# Substitutions in a nanobody against a Roseibacillus thioredoxin domain

The nanobody covers a patch of loops and neighbouring helices on a thioredoxin domain-containing protein from Roseibacillus persicicus. The patch offers aromatic rings, prolines, and charged lysines and glutamates.

Target sequence: MGMKAILTTIALFLTATFAFAEKEGWTTDLEAAFTKAEKEKKSVLVEFTGSDWCPPCKMMAKNVFTKKEFIEKAGEDFILVELDFPNGDKELKKKNEPYAEKYKIEGFPTVILFDSKGKEYERFFASAHPTVEKFLSHIQSAKK

Starting nanobody: EVQLVESGGGLVQAGGSLRLSCVASGIISKNGPMAWYRQPPGNERDWVATIQVGEPYYADSVKGRFTVSRDNAKNTLYLQMNSLEPEDTATYYCWDHWSDIWGQGTLVTVSS

Predicted complex (target, then binder):
Amino acid sequence: MGMKAILTTIALFLTATFAFAEKEGWTTDLEAAFTKAEKEKKSVLVEFTGSDWCPPCKMMAKNVFTKKEFIEKAGEDFILVELDFPNGDKELKKKNEPYAEKYKIEGFPTVILFDSKGKEYERFFASAHPTVEKFLSHIQSAKK
Amino acid sequence: EVQLVESGGGLVQAGGSLRLSCVASGIISKNGPMAWYRQPPGNERDWVATIQVGEPYYADSVKGRFTVSRDNAKNTLYLQMNSLEPEDTATYYCWDHWSDIWGQGTLVTVSS
Repeated sequence: MGMKAILTTIALFLTATFAFAEKEGWTTDLEAAFTKAEKEKKSVLVEFTGSDWCPPCKMMAKNVFTKKEFIEKAGEDFILVELDFPNGDKELKKKNEPYAEKYKIEGFPTVILFDSKGKEYERFFASAHPTVEKFLSHIQSAKK
Repeated sequence: EVQLVESGGGLVQAGGSLRLSCVASGIISKNGPMAWYRQPPGNERDWVATIQVGEPYYADSVKGRFTVSRDNAKNTLYLQMNSLEPEDTATYYCWDHWSDIWGQGTLVTVSS
């Protein structure tokens, strides 16, 4: 067991961790997002979406949520979480249904904003703000 | 158990109107997403309109001609179809998002 083998093993684990950390964007793990938000003193933005059946959800994904400008600017203040309810993935839909029940989601795409302590302070239909500029303006003005 | 039953299909002349109904039985969310789809002969099922809390949404091909609405007291979803065209010929299906249940469909034939 040489010094190179130990350093390579440690670097591989750190690289895997950095690969996930450098994957700036959206997570699907709401509980981890709340833990991270508390540690980093950030808010949490949760999108409830229907990726393969919901036309306004698809429009928001195309025009806002996948845009680099949005991800970078929103990511300064928010941990971004996507909770998807697809028709083509019954297991994912069933996995996320308890969150839709808990937060009483009746329509899509719904966004809920939580503070760093996990307290909801805002909710709205994302498609009411259909551009990067309008959406960022809304979530920054709602921040308390 | 949720069941959806469509009705109101039939033969209609181009330019005419038809109103489809979808009656839901069993326990459904009164405000949850519901939708109309259609399957033209020999083609895949296409999305037509969705209703949920907030404004309804329409496919571009039907916007301005079709109106989706819901009567929660009767557990019924409607599709009002105006200015019908031969390309609107299809079997029309009702769908409930949360239960992921489809109806059996109702045939609409638009003659020129």

Numbering is sequential along each chain and follows no antibody scheme. All structures and outcomes here are computed, not measured.

At the start, binder Pro33, Trp95, His97 and Trp98 gather around target Trp53, Phe85 and Phe108. Binder Trp47 and Tyr57 meet target Pro55 and Pro56, and binder Asp100 pairs with target Lys90. Substitutions always refer to the binder.

## Step 1: Pro33Ile/Tyr57Gln

With Pro33Ile/Tyr57Gln, predicted binding worsens sharply from the start. Binder Pro33 in CDR1 rests against target Trp53 and Phe108, while binder Tyr57 in CDR2 touches target Pro56 and hydrogen-bonds to target Ser127. Losing both rings may spoil that fit, but the variant cannot be placed reliably. The starting design stays.

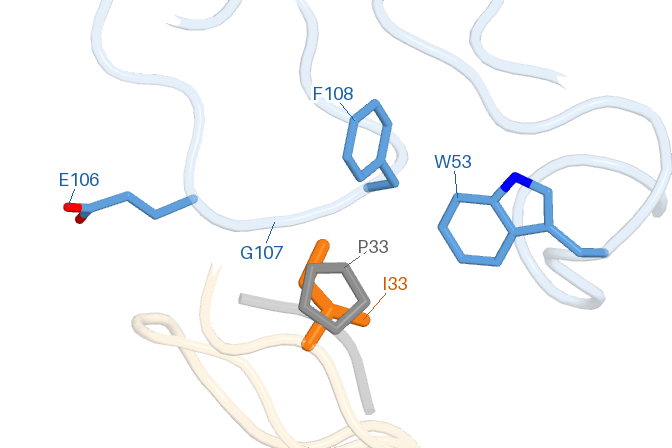
Pro33Ile beside target Trp53 and Phe108, with the old side chain gray, the new one orange and target residues blue. Only one of the repeated predictions is pictured each time, with dashes for its possible hydrogen bonds; the text follows the consensus of the predictions, so the two can differ.

## Step 2: Asn31Ser/Tyr57Pro

When Asn31Ser/Tyr57Pro is introduced, modelled binding is weakened. Serine shortens a CDR1 side chain that lies against target Glu106. Proline cannot make tyrosine's hydrogen bond to target Ser127 and may distort CDR2, though the new contacts are uncertain.

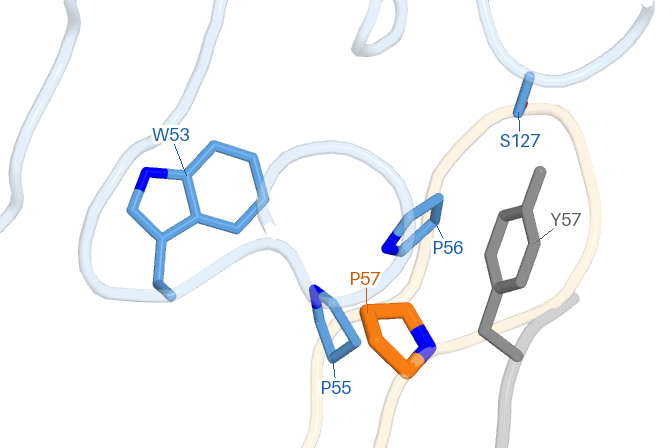
Tyr57Pro beside target Pro55, Pro56 and Ser127.

## Step 3: Asn31Tyr/Trp98Ile

The complex bearing Asn31Tyr/Trp98Ile is predicted to be far looser than the starting one. Binder Trp98 in CDR3 spans target Phe85, Glu97, Ala100 and Phe108, probably more than isoleucine can cover. Tyrosine may also crowd target Glu106, but no dependable structure shows either effect.

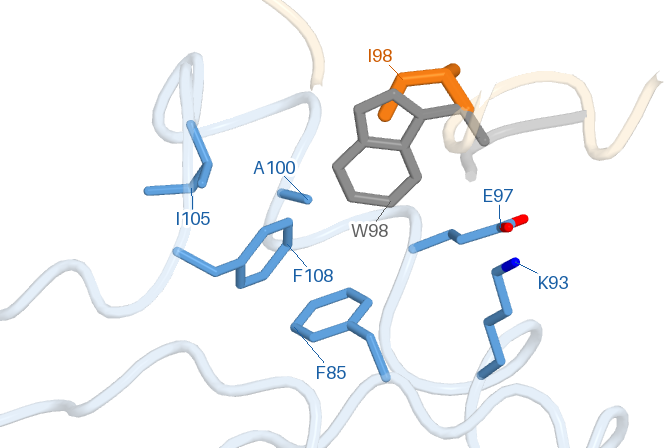
Trp98Ile among target Phe85, Glu97, Ala100 and Phe108.

## Step 4: Gly32Asn/Pro33Ser

Against the starting design, Gly32Asn/Pro33Ser loses heavily on predicted binding. Binder Gly32 only grazes target Glu106, but glycine and proline often set a loop's shape. These polar replacements may reshape CDR1 and loosen its contact with target Trp53 and Phe108; where the variant sits is unresolved.

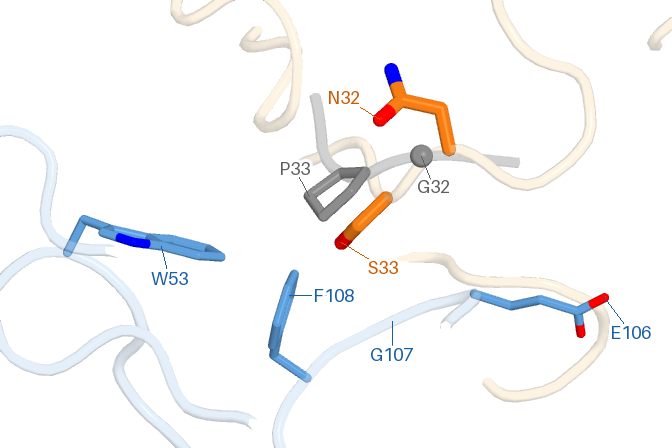
Gly32Asn/Pro33Ser near target Trp53, Glu106 and Phe108.

## Step 5: Pro33Asn/Val53Thr

The Pro33Asn/Val53Thr variant is computed to be a much worse binder than the start. It has no trustworthy placement. Asparagine plausibly suits target Trp53 and Phe108 less than proline does, while threonine adds a hydroxyl where binder Val53 in CDR2 meets target Glu106.

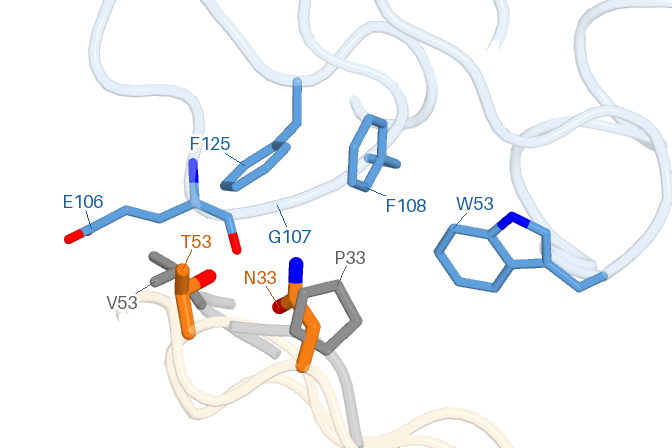
Pro33Asn/Val53Thr laid onto the earlier pose, near target Trp53, Glu106 and Phe108.

## Step 6: Asn31Asp/Tyr57Met

Asn31Asp/Tyr57Met seems to diminish predicted affinity. Aspartate brings a negative charge toward target Glu106, and methionine gives up the ring on target Pro56 and the bond to target Ser127. Either could hurt, but the modelled arrangement is too uncertain to say. The start remains the best design so far.

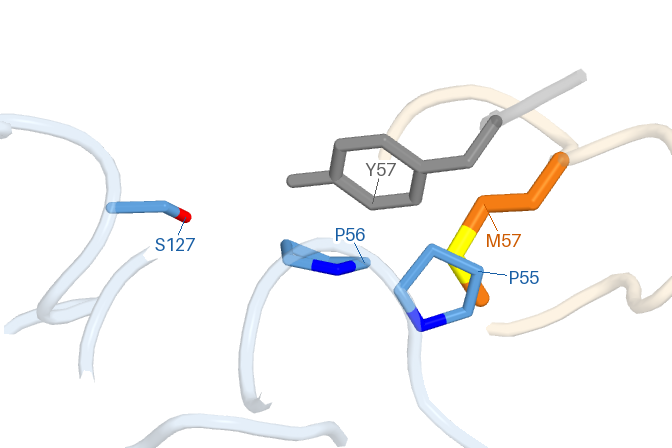
Tyr57Met beside target Pro55, Pro56 and Ser127.

## Step 7: Tyr57Trp/His97Phe

With Tyr57Trp/His97Phe, predicted binding improves, and both substitutions are carried forward. Binder Trp57 gives up the hydrogen bond to target Ser127 but spreads across target Trp53, Cys54, Pro55 and Pro56. Binder Phe97 in CDR3 keeps histidine's contacts with target Trp53, Phe85, Lys93 and Phe108, and its backbone still bonds to that lysine. Binder Asn31 gains a hydrogen bond to target Glu106.

A broader ring over the prolines and a less polar ring among the aromatics could each help; their shares cannot be separated.

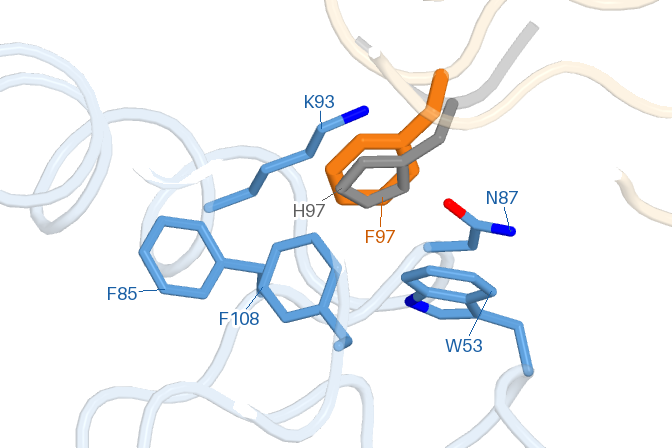
His97Phe among target Trp53, Phe85, Lys93 and Phe108.

## Step 8: Gly32Leu/Phe97Leu

When Gly32Leu/Phe97Leu enters the best design so far, modelled binding is greatly weakened. Binder Leu32 now leans on target Glu106, but binder Leu97 retains only target Trp53 and the backbone bond to target Lys93. Leucine seems too small to fill the aromatic site. The hydrogen bond to target Glu106 and the salt bridge to target Lys90 also disappear.

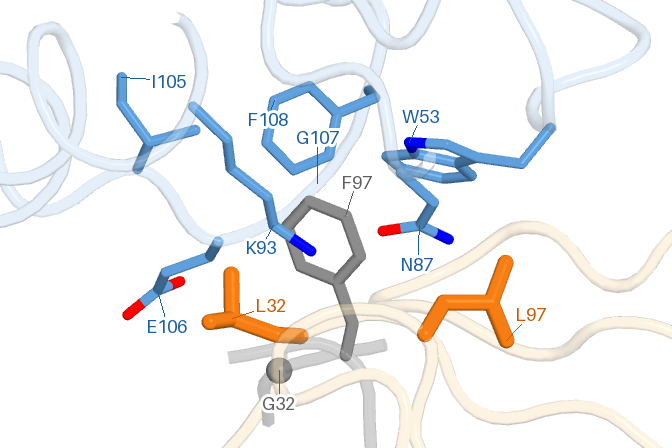
Gly32Leu/Phe97Leu near target Trp53, Lys93, Glu106 and Phe108.

## Step 9: Trp98Ser/Asp100His

The complex bearing Trp98Ser/Asp100His is expected to be far looser than that of step 7. Serine removes the large ring lying on target Phe85 and Phe108, and histidine removes the CDR3 charge paired with target Lys90. Both losses are plausible causes, although no convincing bound structure emerges.

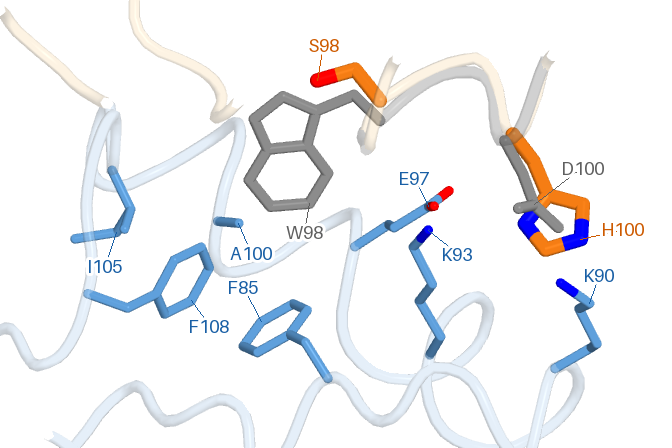
Trp98Ser/Asp100His laid onto the earlier pose, near target Phe85, Lys90 and Phe108.

## Step 10: Phe97Leu/Trp98Leu

Against the best design so far, Phe97Leu/Trp98Leu loses on predicted binding. The binder's Leu97 side chain again reaches only target Trp53. Binder Leu98 keeps target Phe85, Ala100 and Phe108 but loses target Glu97. A new salt bridge from binder Asp100 to target Lys93 does not compensate, suggesting that this site favors broad rings over smaller hydrophobic groups.

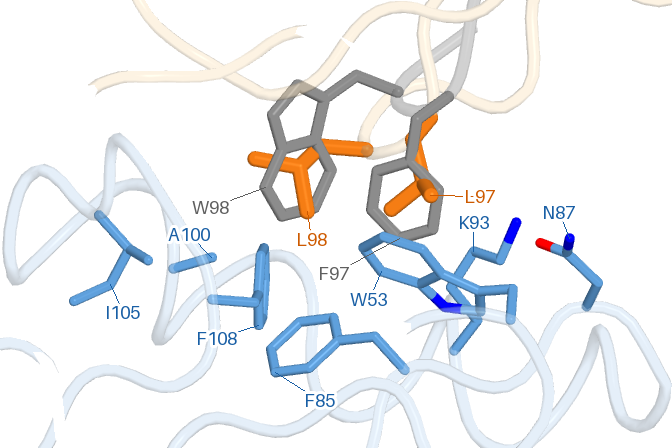
Phe97Leu/Trp98Leu among target Trp53, Phe85, Ala100 and Phe108.

## Step 11: Thr50Met/Gln52Val

The Thr50Met/Gln52Val variant is predicted to bind better than the step 7 design, and both CDR2 substitutions are kept. Binder Thr50 has no stable target contact, whereas the longer methionine reaches target Trp53 and Pro55. Valine trades glutamine's contacts with target Gly107 and Phe108, including a hydrogen bond to the latter's backbone, for target Pro56.

Elsewhere, binder Val53 gains target Gly107 and Phe108, and binder Trp98 bonds to the backbone of target Glu106. Packing is lost between binder Asn31, Trp57 and Trp98 and target Glu106, Cys54 and Glu97, respectively. Better nonpolar coverage of the target's prolines may explain the net gain.

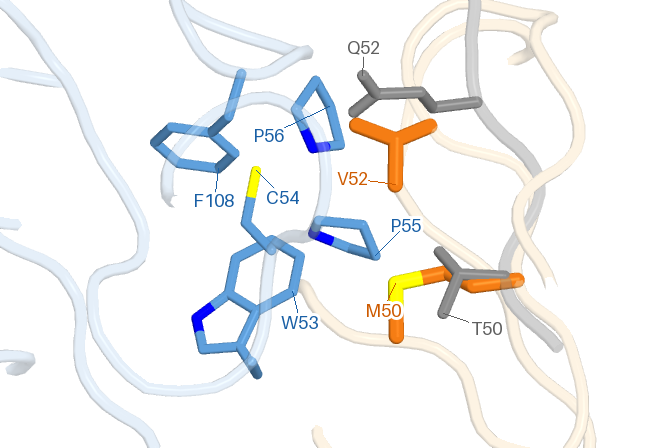
Thr50Met/Gln52Val near target Trp53, Pro55, Pro56 and Phe108, with the old binder laid onto the new pose.

## Step 12: Ser29Asn/Asp100Thr

Ser29Asn/Asp100Thr seems to lower computed affinity relative to step 11. Binder Ser29 in CDR1 hydrogen-bonds to target Glu106, which asparagine merely touches. Neutral threonine loses the salt bridge to target Lys90 and only brushes target Lys93. Either missing polar link could account for the decline.

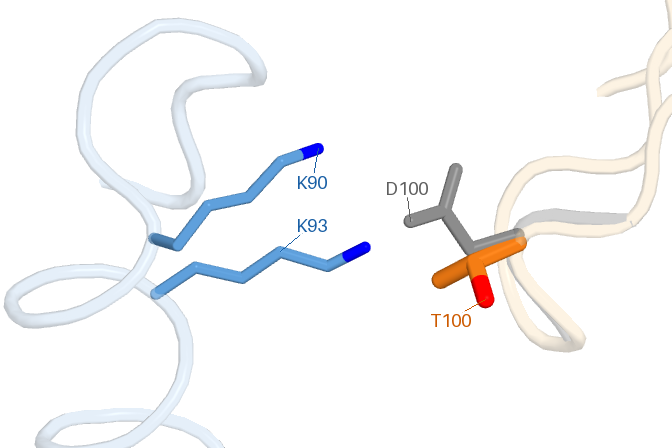
Asp100Thr beside target Lys90 and Lys93.

## Step 13: Val53Thr/Phe97Ala

With Val53Thr/Phe97Ala, predicted binding worsens greatly. Binder Thr53 stays on target Phe125 and exchanges valine's other contacts for a hydrogen bond to the backbone of target Phe108. Binder Ala97 keeps its backbone bond and target Trp53, but no longer presses against target Lys93 or Phe108. The space left by the ring is the likelier cause.

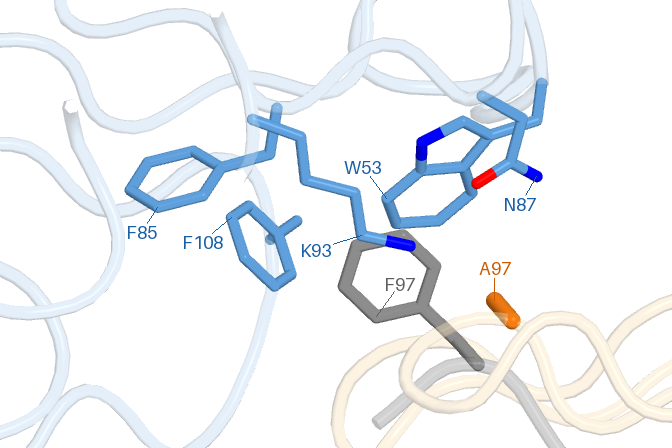
Phe97Ala among target Trp53, Lys93 and Phe108.

## Step 14: Asn31Arg/Phe97Leu

When Asn31Arg/Phe97Leu is introduced, modelled binding is severely weakened. Binder Asn31 only skims target Glu106 and Gly107 at this stage. Arginine might attract that glutamate, but any benefit appears outweighed by its bulk or by losing binder Phe97. The variant's position on the target is unclear.

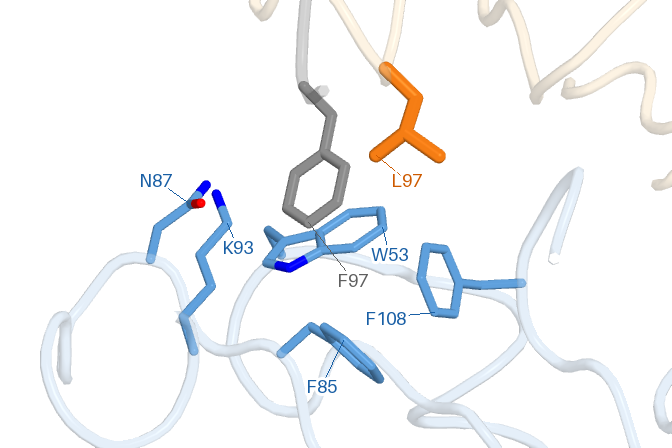
Phe97Leu among target Trp53, Phe85 and Phe108.

## Step 15: Ser29Tyr/Phe97Leu

The complex bearing Ser29Tyr/Phe97Leu is predicted to be far looser than that of step 11. Bulky tyrosine replaces the serine bonded to target Glu106, and leucine again replaces the ring against target Trp53 and Phe108. The new contacts are unknown. Every variant with Phe97Leu has lost, which implicates it without isolating it.

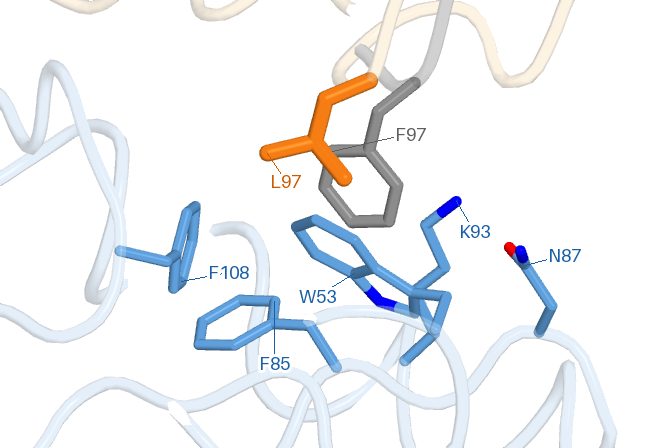
Phe97Leu beside target Trp53, Lys93 and Phe108.

## Step 16: Gly32Ser/Trp95Pro

Against the best design so far, Gly32Ser/Trp95Pro loses by a wide margin on predicted binding. Binder Trp95 in CDR3 lies against target Trp53 and Asn87. Proline removes that indole and may bend the backbone, while serine may restrict CDR1. No reliable structure distinguishes these explanations.

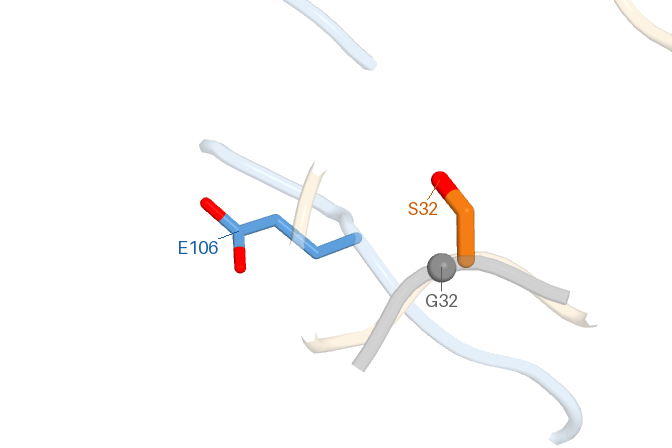
Gly32Ser laid onto the earlier pose, beside target Glu106.

## Step 17: Val53Ser/Asp100Glu

The Val53Ser/Asp100Glu variant is computed to bind better than the step 11 design, and both substitutions are kept. Binder Ser53 hydrogen-bonds to the backbone of target Phe108 and still touches target Phe125, as threonine does in step 13. The longer binder Glu100 forms salt bridges with both target Lys90 and Lys93, despite approaching the like charge of target Glu97.

Binder Asn31 and Val52 also settle against target Glu106 and Phe108, respectively. The added polar links plausibly help, but neither substitution is tested alone.

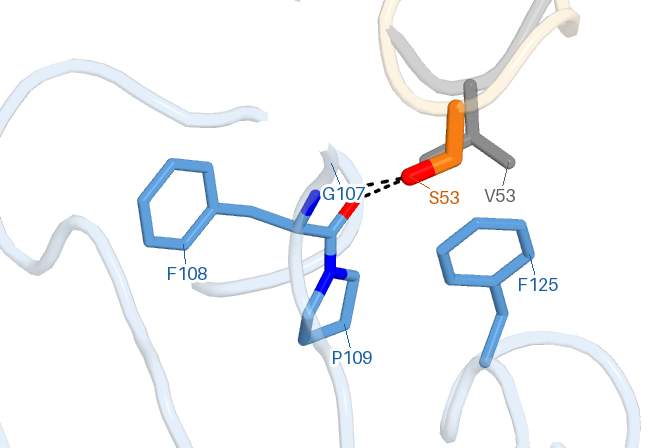
Val53Ser beside target Gly107, Phe108 and Phe125.

## Step 18: Val52Leu/Glu100Gln

Val52Leu/Glu100Gln seems to diminish predicted affinity sharply from step 17. Binder Leu52 adds contacts with target Trp53 and Cys54, while neutral binder Gln100 exchanges its salt bridges for a hydrogen bond to target Asn87. Binder Ser29 and Phe97 lose their hydrogen bonds to target Glu106 and Lys93. The missing charge may be responsible, or the larger leucine may nudge the binder out of position.

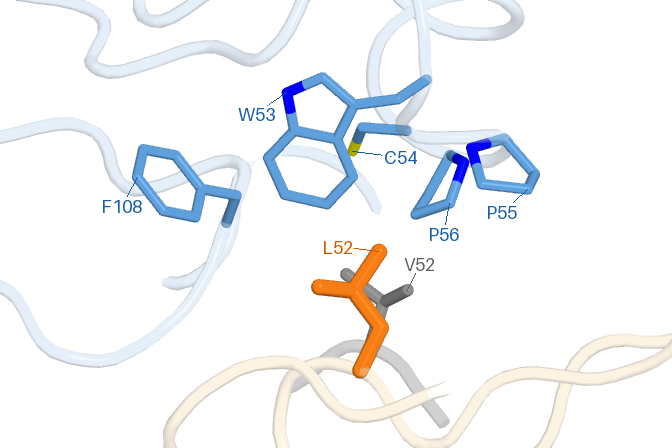
Val52Leu among target Trp53, Cys54, Pro56 and Phe108.

## Tyr57Trp/His97Phe/Thr50Met/Gln52Val/Val53Ser/Asp100Glu together

The step 17 design is the best overall. It is predicted to bind far better than the start, and its interface is modelled with confidence.

Final sequence: EVQLVESGGGLVQAGGSLRLSCVASGIISKNGPMAWYRQPPGNERDWVAMIVSGEPWYADSVKGRFTVSRDNAKNTLYLQMNSLEPEDTATYYCWDFWSEIWGQGTLVTVSS

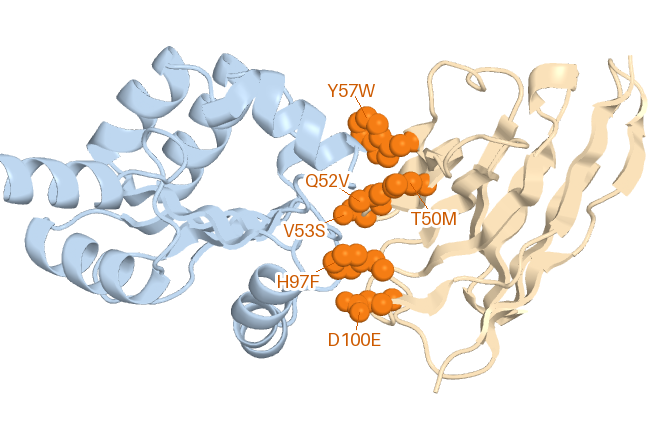
The final complex, with the target pale blue, the binder pale orange and side chains that differ from the start as orange spheres.

## What this target wants from a binder

The predictions favor rings around target Trp53, Phe85 and Phe108, supplied by binder Pro33, Trp95, Phe97 and Trp98. They also favor nonpolar cover over target Pro55 and Pro56, from binder Trp47, Met50, Val52 and Trp57.

Around this core, they favor small hydrogen-bonding side chains: binder Ser29 and Asn31 toward target Glu106, and binder Ser53 toward the backbone of target Phe108. Binder position 100 appears to need an acid, with glutamate reaching both target Lys90 and Lys93.

The predictions argue against making binder positions 95, 97 or 98 nonaromatic, removing the aromatic ring at 57, replacing Gly32 or Pro33, or removing the charge at 100. Because all substitutions come in pairs, each single-position preference remains an inference.